# Side-chain changes in a nanobody designed against protein adenylyltransferase

The target is protein adenylyltransferase, possibly a single domain of it: MKKQQIKTGWPKGNIVITKEEILKTLAKDKPELQKQFKVSKIALFGSYARGDQQAGSDVDILVEVDPSIGLDFVTLAERIERLLGVSVDLVSSRAVKPRAMKFIQPELIYV

The starting nanobody, numbered sequentially along its chain, is: QVQLVESGGGLVQPGRSLRLSCAASGYDLSDSRTAWYRQAPGKQRELVASISGTGVQFYADSVKGRFTISRDNGKNTVYLQMNSLKPEDTAVYYCNVSGDNYWGQGTQVTVSS

This is the structural model for those sequences.
């Protein structure tokens, strides 16, 4: 008999977190993120900000960070994923093309 | 290997209380979001309560004021205190961490006369 699966029959991508949970959790941790990672701004955008997220949607988060963050950007993303318990797409504001920023800007919710 | 073990379910009369436990091994709950979901026969799984990595608690409207989620970091365990239970609370209750990655096997809660 083969190894037992830990999960059986679960549909992937259940909606597991709300916009309110995301915003309150990020706001509470923001001082530590600022201290440890020199994050100056944190915002929610994308489907969770609009309220049209589907099961399996990543949580889209925009940050302003010092360019020297380097590999700590990965550590920052992992920290946020653990805090929220869902997959996160972490984006530096500098990495957003001006064309894409035009569509993101109206939906940003800063914490 | 990550394991989540739920316990504390059972058959109770309306108005009574139960306390569910979710004990984790291979995963540190202390800075991570843990959530309780429930699924009744023929219904979609729904979020009941969650506690974030920073301790922020959230509840479904149907359970606010009756249920309380808490975390004991020393025991690596999350609890769901369920007071004033109603027949509508009848379901299998699951704990979850890390998005869709880790789920327990569930514990049955039945509220019936």
């Amino acid at each position: 008999m083969k190894k037992q699966q830990i999960k059986t029959g679960w549909p992937k991508g259940n909606i597991v977190i709300t916009k309110e949970e995301i915003l309150k959790t990020l706001a509470k941790d923001k001082p530590e993120l600022q201290k440890q990672f020199k994050v100056s701004k944190i915002a929610l955008f994308g489907s969770y900000a609009r309220g049209d997220q589907q099961a399996g949607s990543d949580v889209d988060i925009l940050v302003e960070v010092d360019p020297s963050i380097g590999l700590d950007f990965v550590t920052l993303a992992e920290r946020i994923e653990r805090l929220l318990g869902v997959s996160v797409d972490l984006v530096s504001s500098r990495a957003v093309k001006p064309r894409a920023m035009k569509f993101i800007q109206p939906e940003l919710i800063y914490v | 290997q990550v394991q989540l073990v739920e316990s504390g379910g059972g058959l109770v009369q309306p108005g009574r209380s139960l306390r569910l436990s979710c004990a984790a091994s291979g995963y540190d709950l202390s800075d991570s979001r843990t959530a309780w979901y429930r699924q009744a026969p023929g219904k979609q799984r729904e979020l009941v309560a969650s506690i974030s990595g920073t301790g922020v608690q959230f509840y479904a409207d149907s359970v606010k004021g009756r249920f309380t989620i808490s975390r004991d970091n020393g025991k690596n365990t999350v609890y769901l205190q369920m007071n004033s239970l109603k027949p509508e609370d009848t379901a299998v209750y699951y704990c979850n961490v890390s998005g869709d990655n880790y789920w327990g096997q569930g514990t049955q809660v039945t509220v019936s006369s």

All structures and binding outcomes here are predictions, with no measured affinities behind them.

## 1. Ser98Gly/Gly99Thr

Changing CDR3 by Ser98Gly/Gly99Thr gives a better predicted binder. Position 98 only grazes target Gly85 before and after. Gly99 makes a backbone hydrogen bond to Gly85, whereas Thr99 rests against target Glu81, Gly85 and Val86. The nanobody repositions, bringing its Leu47 onto target Val16 and its Val56 onto target Thr25. Broader packing may explain the gain, though neither change is tested alone. This variant becomes the parent sequence.

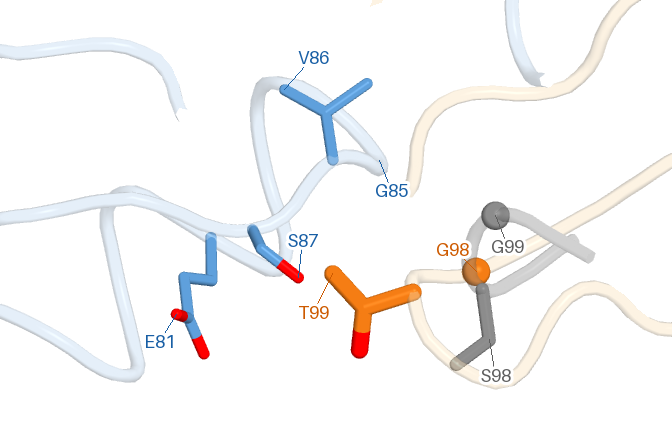
Ser98Gly/Gly99Thr near target Glu81, Gly85, Val86 and Ser87, with old side chains in gray, new ones in orange and target residues in blue. In every panel, a dashed line is a polar contact in that particular model; some don't hold up in repeat predictions, and the text doesn't count them.

## 2. Thr54Val

Thr54Val, in CDR2, comes out ahead in the prediction. Both residues nestle against target Thr25, Lys28, Asp29 and Leu83, with a backbone hydrogen bond to Lys28. Valine keeps threonine's shape but replaces its hydroxyl with a methyl, which probably suits the leucine and the aliphatic stem of the lysine. Although binder Val56 loses touch with target Thr25, the change is carried forward.

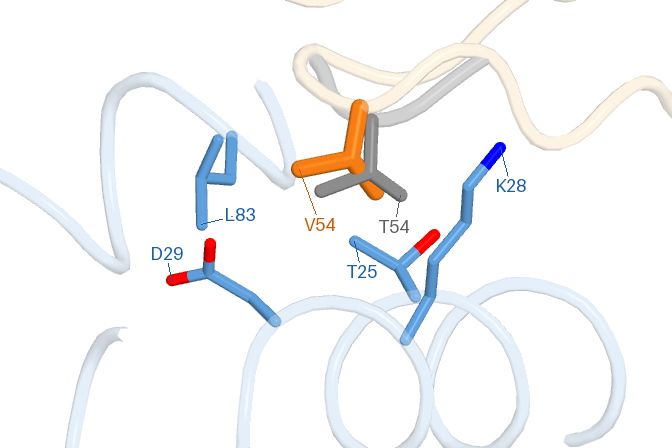
Thr54Val among target Thr25, Lys28, Asp29 and Leu83.

## 3. Ser32Pro/Phe58Tyr

The Ser32Pro/Phe58Tyr variant is a poorer predicted binder than the parent sequence. In CDR1, proline still touches target Arg82 but lacks serine's hydrogen bond to it. In CDR2, Tyr58 keeps target Glu21 and trades Glu20 for Thr18. Binder Val56 regains target Thr25, but hydrogen bonds disappear from binder Asp28, Ser52 and Gly53 to target Arg82, Thr25 and Leu83, respectively. These polar losses plausibly account for the decline.

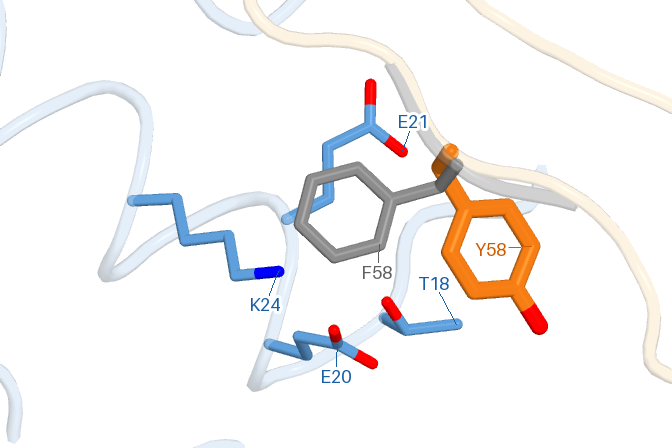
Phe58Tyr beside target Thr18, Glu20, Glu21 and Lys24.

## 4. Phe58Pro

With Phe58Pro alone, the nanobody falls far behind in the prediction. The phenylalanine ring lies against target Glu20 and Glu21 in the parent sequence, but the variant cannot be placed reliably. Proline offers less surface and restricts the backbone, either of which might matter in this sequence context.

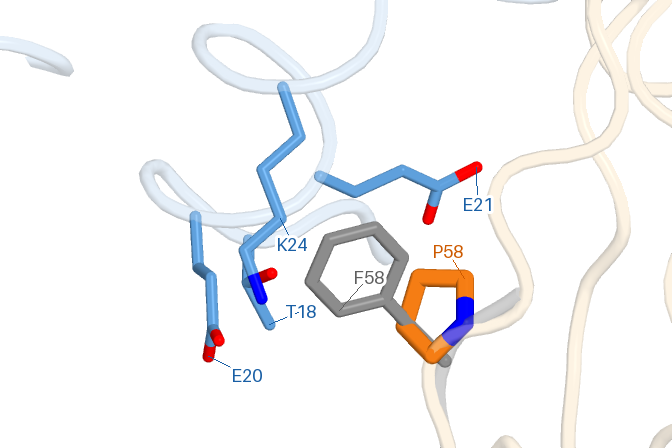
Phe58Pro, overlaid on the parent's pose, near target Thr18, Glu20, Glu21 and Lys24.

## 5. Asp31Glu/Arg33Tyr

Asp31Glu/Arg33Tyr, in CDR1, makes a much poorer predicted binder. Arg33 forms a salt bridge with target Glu21, hydrogen-bonds to the backbone of Val16 and lies along Ile17, Leu84 and Gly85. Tyrosine retains only Leu84, Gly85 and the main-chain bond to target Arg82. The salt bridge from position 31 moves from target Arg82 to Arg79.

As the nanobody shifts, its Tyr37 and Trp103 release target Val16 and Trp10. Losing arginine's network is a likely cause, though Glu31 may contribute.

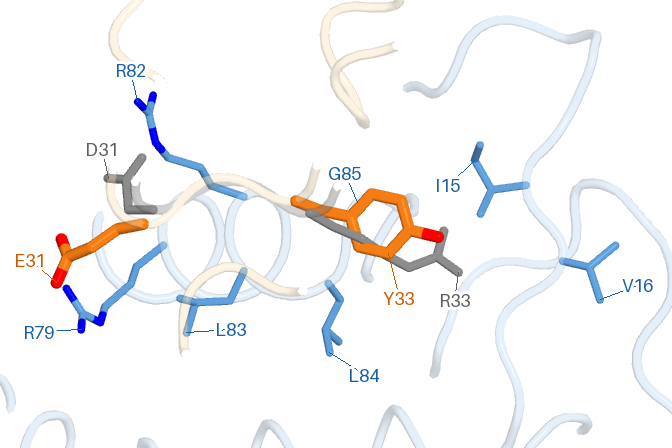
Asp31Glu/Arg33Tyr with target Ile15, Val16, Arg79, Arg82, Leu83, Leu84 and Gly85.

## 6. Ser32Gly/Asn101Asp

Ser32Gly/Asn101Asp leaves predicted binding about level, so the parent sequence stays. Gly32 gives up the hydrogen bond to target Arg82, and CDR3 position 101 remains peripheral, just brushing target Lys7. Binder Tyr27 and Asp31 gain packing against Arg82, while binder Arg45 bonds to the backbone of target Asn14. These additions may offset the loss.

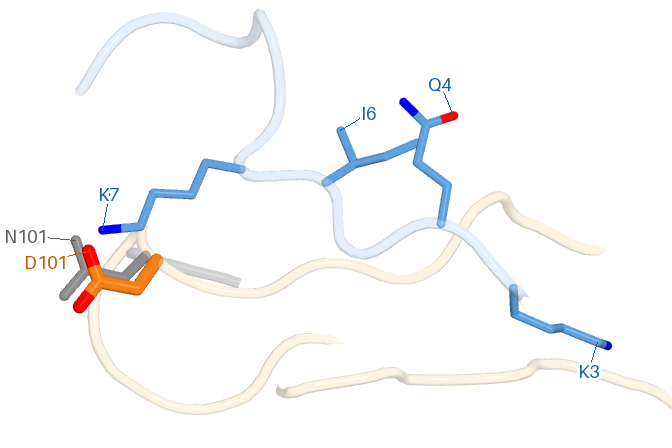
Asn101Asp near target Lys3, Gln4, Ile6 and Lys7.

## 7. Tyr102Leu

The prediction is essentially unchanged by Tyr102Leu, and the change is not kept. Tyrosine, at the end of CDR3, hydrogen-bonds to the backbone of target Gln4, whereas leucine finds no lasting partner. That bond appears to contribute little.

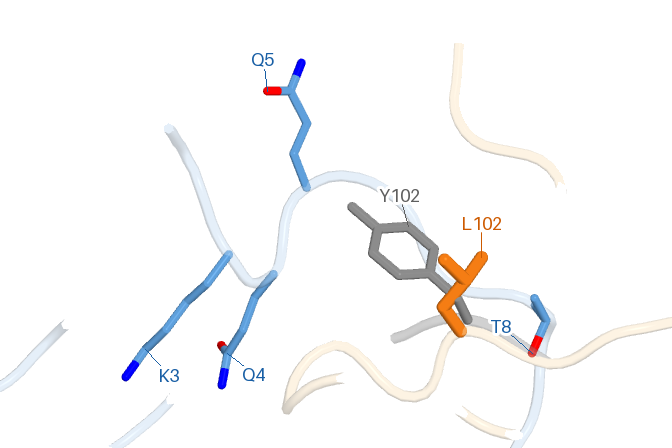
Tyr102Leu beside target Lys3, Gln4, Gln5 and Thr8.

## 8. Ser52Asn/Phe58Pro

Together, the CDR2 changes Ser52Asn/Phe58Pro yield a better predicted binder, which becomes the parent sequence. Asn52 preserves serine's hydrogen bond to target Thr25 with less packing, and Pro58 touches target Glu21 but not Glu20. Binder Val56 returns to Thr25, while binder Gly53 loses its backbone bond to target Leu83.

The same proline fares badly alongside Ser52 in variant 4, so its effect depends on position 52. The contacts do not show why. Asparagine may support a loop shape that accommodates proline, but it is not tested alone.

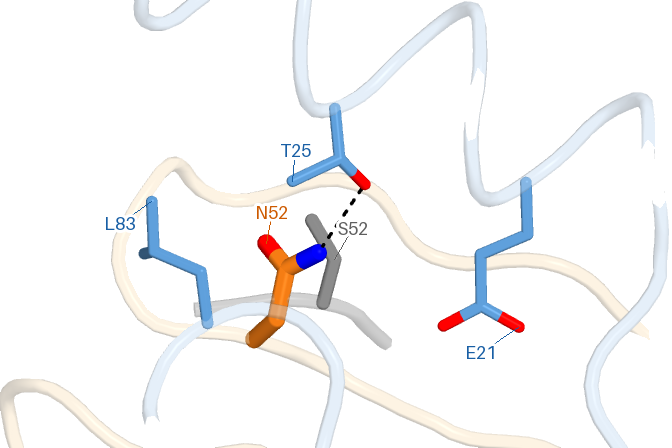
Ser52Asn with target Glu21, Thr25 and Leu83.

## 9. Thr99Leu

Thr99Leu comes out level with the new parent sequence in the prediction and is set aside. Leucine keeps the CDR3 contacts with target Glu81, Gly85 and Val86, reaches Ser87 and adds a backbone hydrogen bond to Gly85. The extra contacts bring no evident advantage, suggesting that threonine covers this patch adequately.

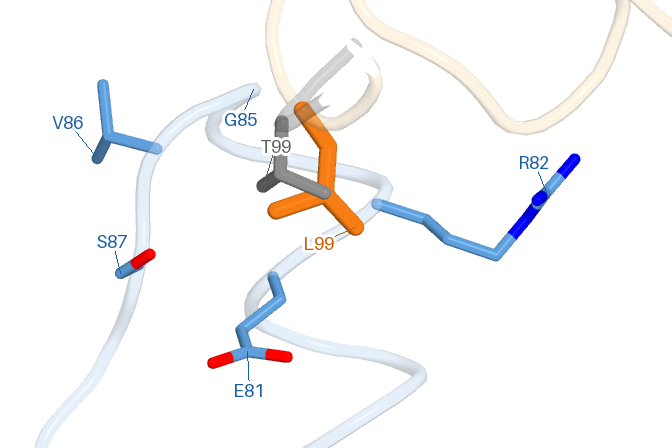
Thr99Leu against target Glu81, Arg82, Gly85, Val86 and Ser87.

## 10. Arg33Ser/Asn96Ile

Arg33Ser/Asn96Ile comes out far behind in the prediction, with no dependable binding orientation. Serine has neither the reach nor the charge to replace arginine's links to target Val16 and Glu21. Asn96, in CDR3, only skims target Ile15. Arginine's removal is the more obvious liability, but harm from isoleucine cannot be excluded.

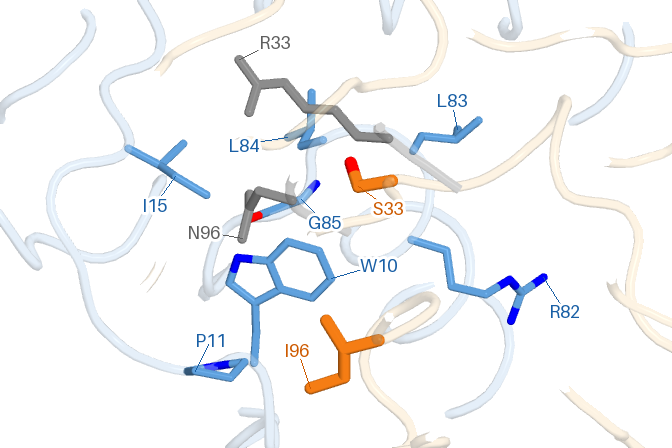
Arg33Ser/Asn96Ile near target Trp10, Pro11, Ile15, Arg82, Leu83, Leu84 and Gly85.

## 11. Arg33Trp

On its own, Arg33Trp produces a far poorer predicted binder. Tryptophan lies against target Ile15, Leu84 and Gly85 and retains the main-chain bond to Arg82, but forfeits the Glu21 salt bridge and the Val16 hydrogen bond. The nanobody moves, separating its Ser50 from target Glu21 and its Val54 from target Leu83. This single change isolates the importance of Arg33: bulk apparently cannot replace a long, flexible side chain with a charged, hydrogen-bonding tip.

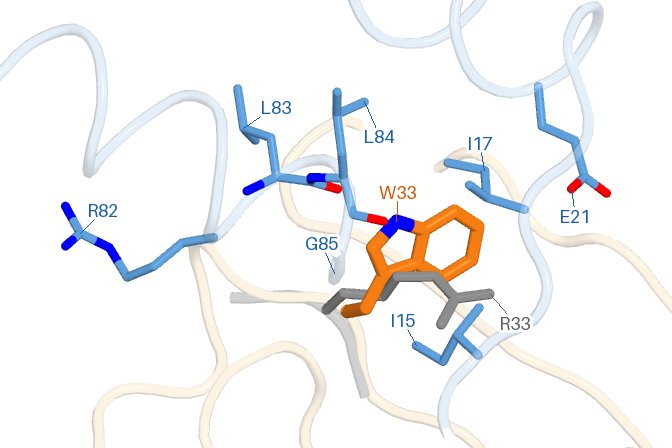
Arg33Trp among target Ile15, Ile17, Glu21, Arg82, Leu83, Leu84 and Gly85.

## 12. Gly55Thr

Gly55Thr puts the nanobody far behind its parent sequence in the prediction. Gly55 makes only glancing contact with target Lys28, and the variant has no trustworthy placement, so contacts explain little. Glycine can adopt backbone angles unfavorable to a branched residue, and the CDR2 turn may need that freedom to position binder Val54 and Val56.

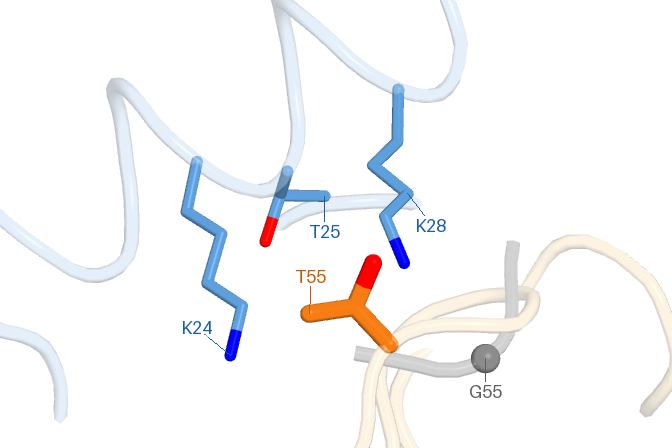
Gly55Thr near target Lys24, Thr25 and Lys28.

## 13. Asp31Gln

Asp31Gln is neither a better nor a poorer predicted binder, and Asp31 is retained. Neutral glutamine loses the CDR1 salt bridge to target Arg82 and only brushes Arg82 and Leu83. This ion pair seems dispensable, perhaps because water competes for both charges.

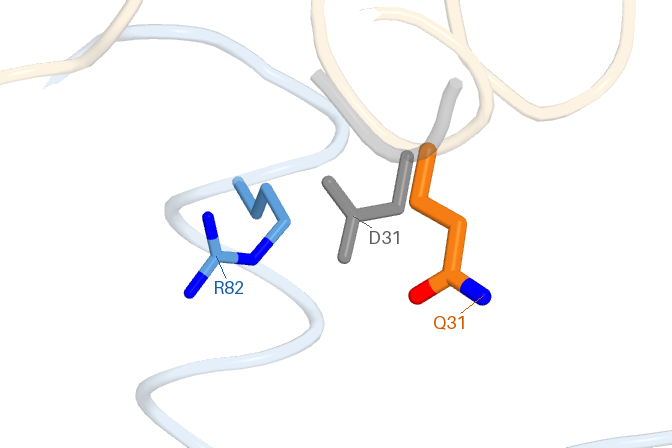
Asp31Gln beside target Arg82.

## 14. Val54Glu/Asp100Tyr

The Val54Glu/Asp100Tyr variant is a much poorer predicted binder, and its position on the target is uncertain. Glutamate puts a negative charge where valine fits against target Thr25, Lys28, Asp29 and Leu83, risking repulsion from Asp29 and the loss of nonpolar packing. Asp100, in CDR3, has no persistent target contact in this parent sequence, but tyrosine could disturb the loop. Either change may be responsible.

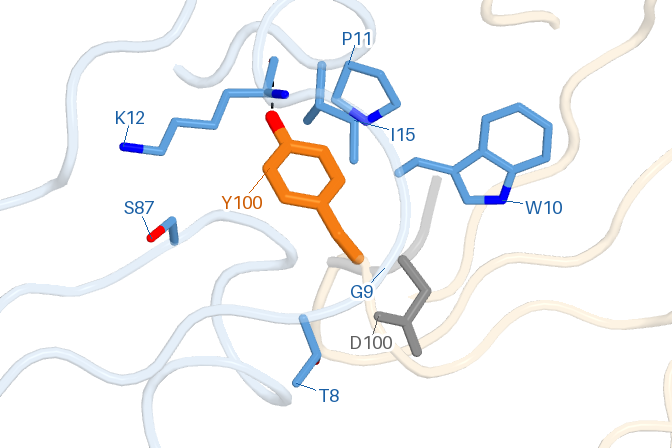
Asp100Tyr near target Thr8, Gly9, Trp10, Pro11, Lys12, Ile15 and Ser87.

## 15. Thr99Ile

Predicted binding holds steady with Thr99Ile, and threonine stays. Isoleucine keeps target Glu81 and Val86 while exchanging Gly85 for Ser87. As with leucine, a larger and more hydrophobic side chain is tolerated here without apparent benefit.

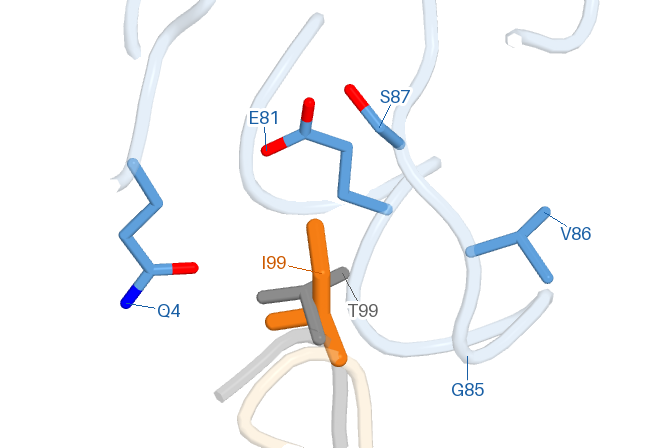
Thr99Ile with target Gln4, Glu81, Gly85, Val86 and Ser87.

## 16. Pro58Leu/Asn96Tyr

Pro58Leu/Asn96Tyr ends up far behind in the prediction. Leucine touches target Glu21 as proline does, and position 96 swaps a faint contact with target Ile15 for one with Gly85. Binder Val56 also leaves target Thr25. These small differences do not explain so large a decline, which cannot be assigned to either change.

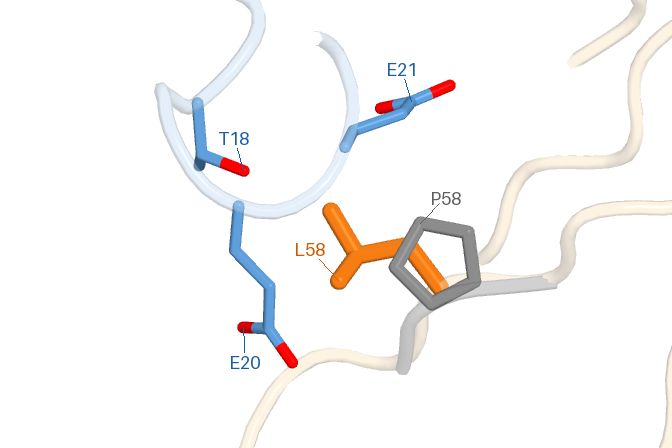
Pro58Leu beside target Thr18, Glu20 and Glu21.

## 17. Ser50Gly

Ser50Gly, in CDR2, makes no appreciable difference to predicted binding and is not adopted. Glycine drops serine's hydrogen bond to target Glu21, and binder Arg33 loses contact with target Ile17. The serine bond looks secondary, possibly because Arg33 still pairs with the glutamate.

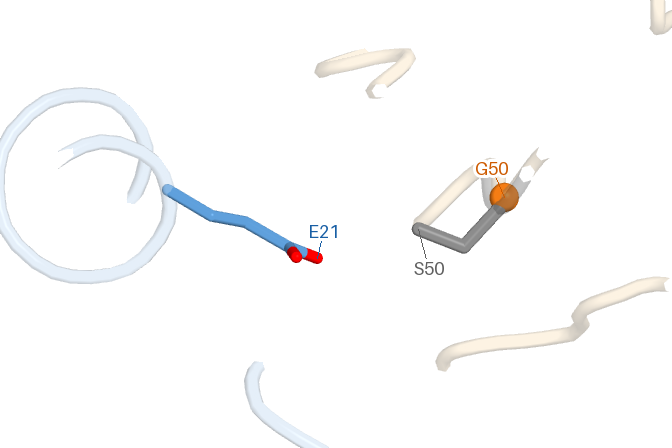
Ser50Gly next to target Glu21.

## 18. Asn52Arg/Pro58Tyr

Asn52Arg/Pro58Tyr gives a far poorer predicted binder, for which no convincing arrangement emerges. It replaces both residues introduced in variant 8: the asparagine bonded to target Thr25 and the proline against target Glu21. The larger side chains may crowd the target helix or reshape CDR2, but their effects cannot be separated.

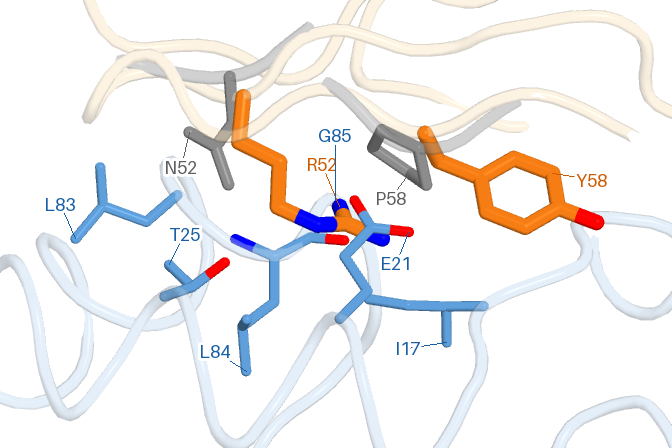
Asn52Arg/Pro58Tyr, overlaid on the parent's pose, with target Ile17, Glu21, Thr25, Leu83, Leu84 and Gly85.

## 19. Ser32Phe/Asn101Trp

With Ser32Phe/Asn101Trp, the nanobody comes out behind in the prediction. Ser32 hardly reaches target Arg82 in this parent sequence, whereas phenylalanine lies against Arg82 and Met1. Trp101 abandons asparagine's hydrogen bond to the backbone of target Trp10 and meets Met1, Glu81 and Gly85.

In the altered orientation, binder Tyr27 also touches target Met1 and binder Thr99 bonds to the Gly85 backbone, but binder Asp31 loses its salt bridge. The new contacts, many with a probably mobile chain end, may be poor compensation for the rearrangement.

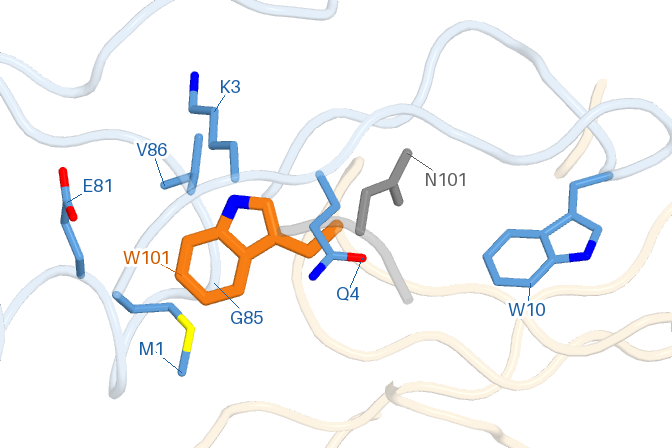
Asn101Trp among target Met1, Lys3, Gln4, Trp10, Glu81, Gly85 and Val86.

## The resulting design

The best design is variant 8, carrying Ser52Asn/Thr54Val/Phe58Pro/Ser98Gly/Gly99Thr. It is a far better predicted binder than the starting nanobody, and its interface is modelled with confidence.

Its sequence is: QVQLVESGGGLVQPGRSLRLSCAASGYDLSDSRTAWYRQAPGKQRELVASINGVGVQPYADSVKGRFTISRDNGKNTVYLQMNSLKPEDTAVYYCNVGTDNYWGQGTQVTVSS

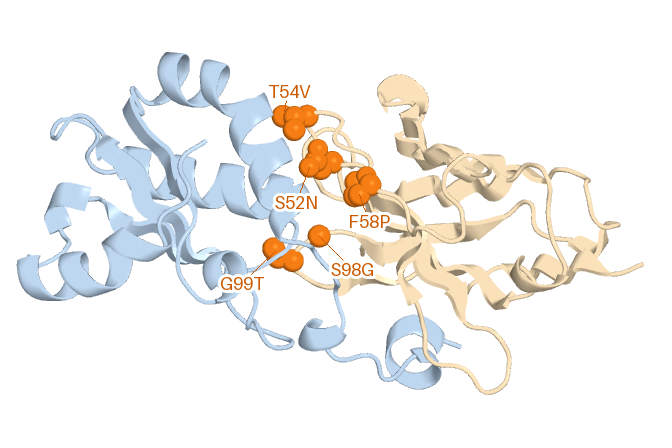
The whole final complex, with the target in pale blue, the binder in pale orange and side chains that differ from the start as orange spheres.

## What the target asks of a binder

The predictions favor arginine at binder position 33, where it pairs with target Glu21, bonds to the Val16 backbone and lies along Leu84 and Gly85. Every variant lacking it is a far poorer predicted binder.

Against the target helix running through Glu21, Thr25 and Lys28, they favor a compact CDR2: nonpolar valine at 54, glycine at 55, and Asn52 together with Pro58. In CDR3, they favor Gly98 with a residue at 99 that covers target Glu81 and Val86, where threonine, leucine and isoleucine serve about equally. Framework residues complete the modelled interface, with binder Tyr37 and Leu47 at target Val16, and binder Arg45 and Trp103 at target Trp10. These are never varied, so their requirements remain open.

The polar contacts of binder Asp31, Ser50 and Tyr102 can each be given up with little predicted cost. The predictions argue against replacing Arg33, placing threonine at 55 or using Pro58 alongside Ser52. Evidence from paired changes also suggests caution with a negative charge at 54, bulkier residues at 52 and 96, and large aromatics at 32 and 101.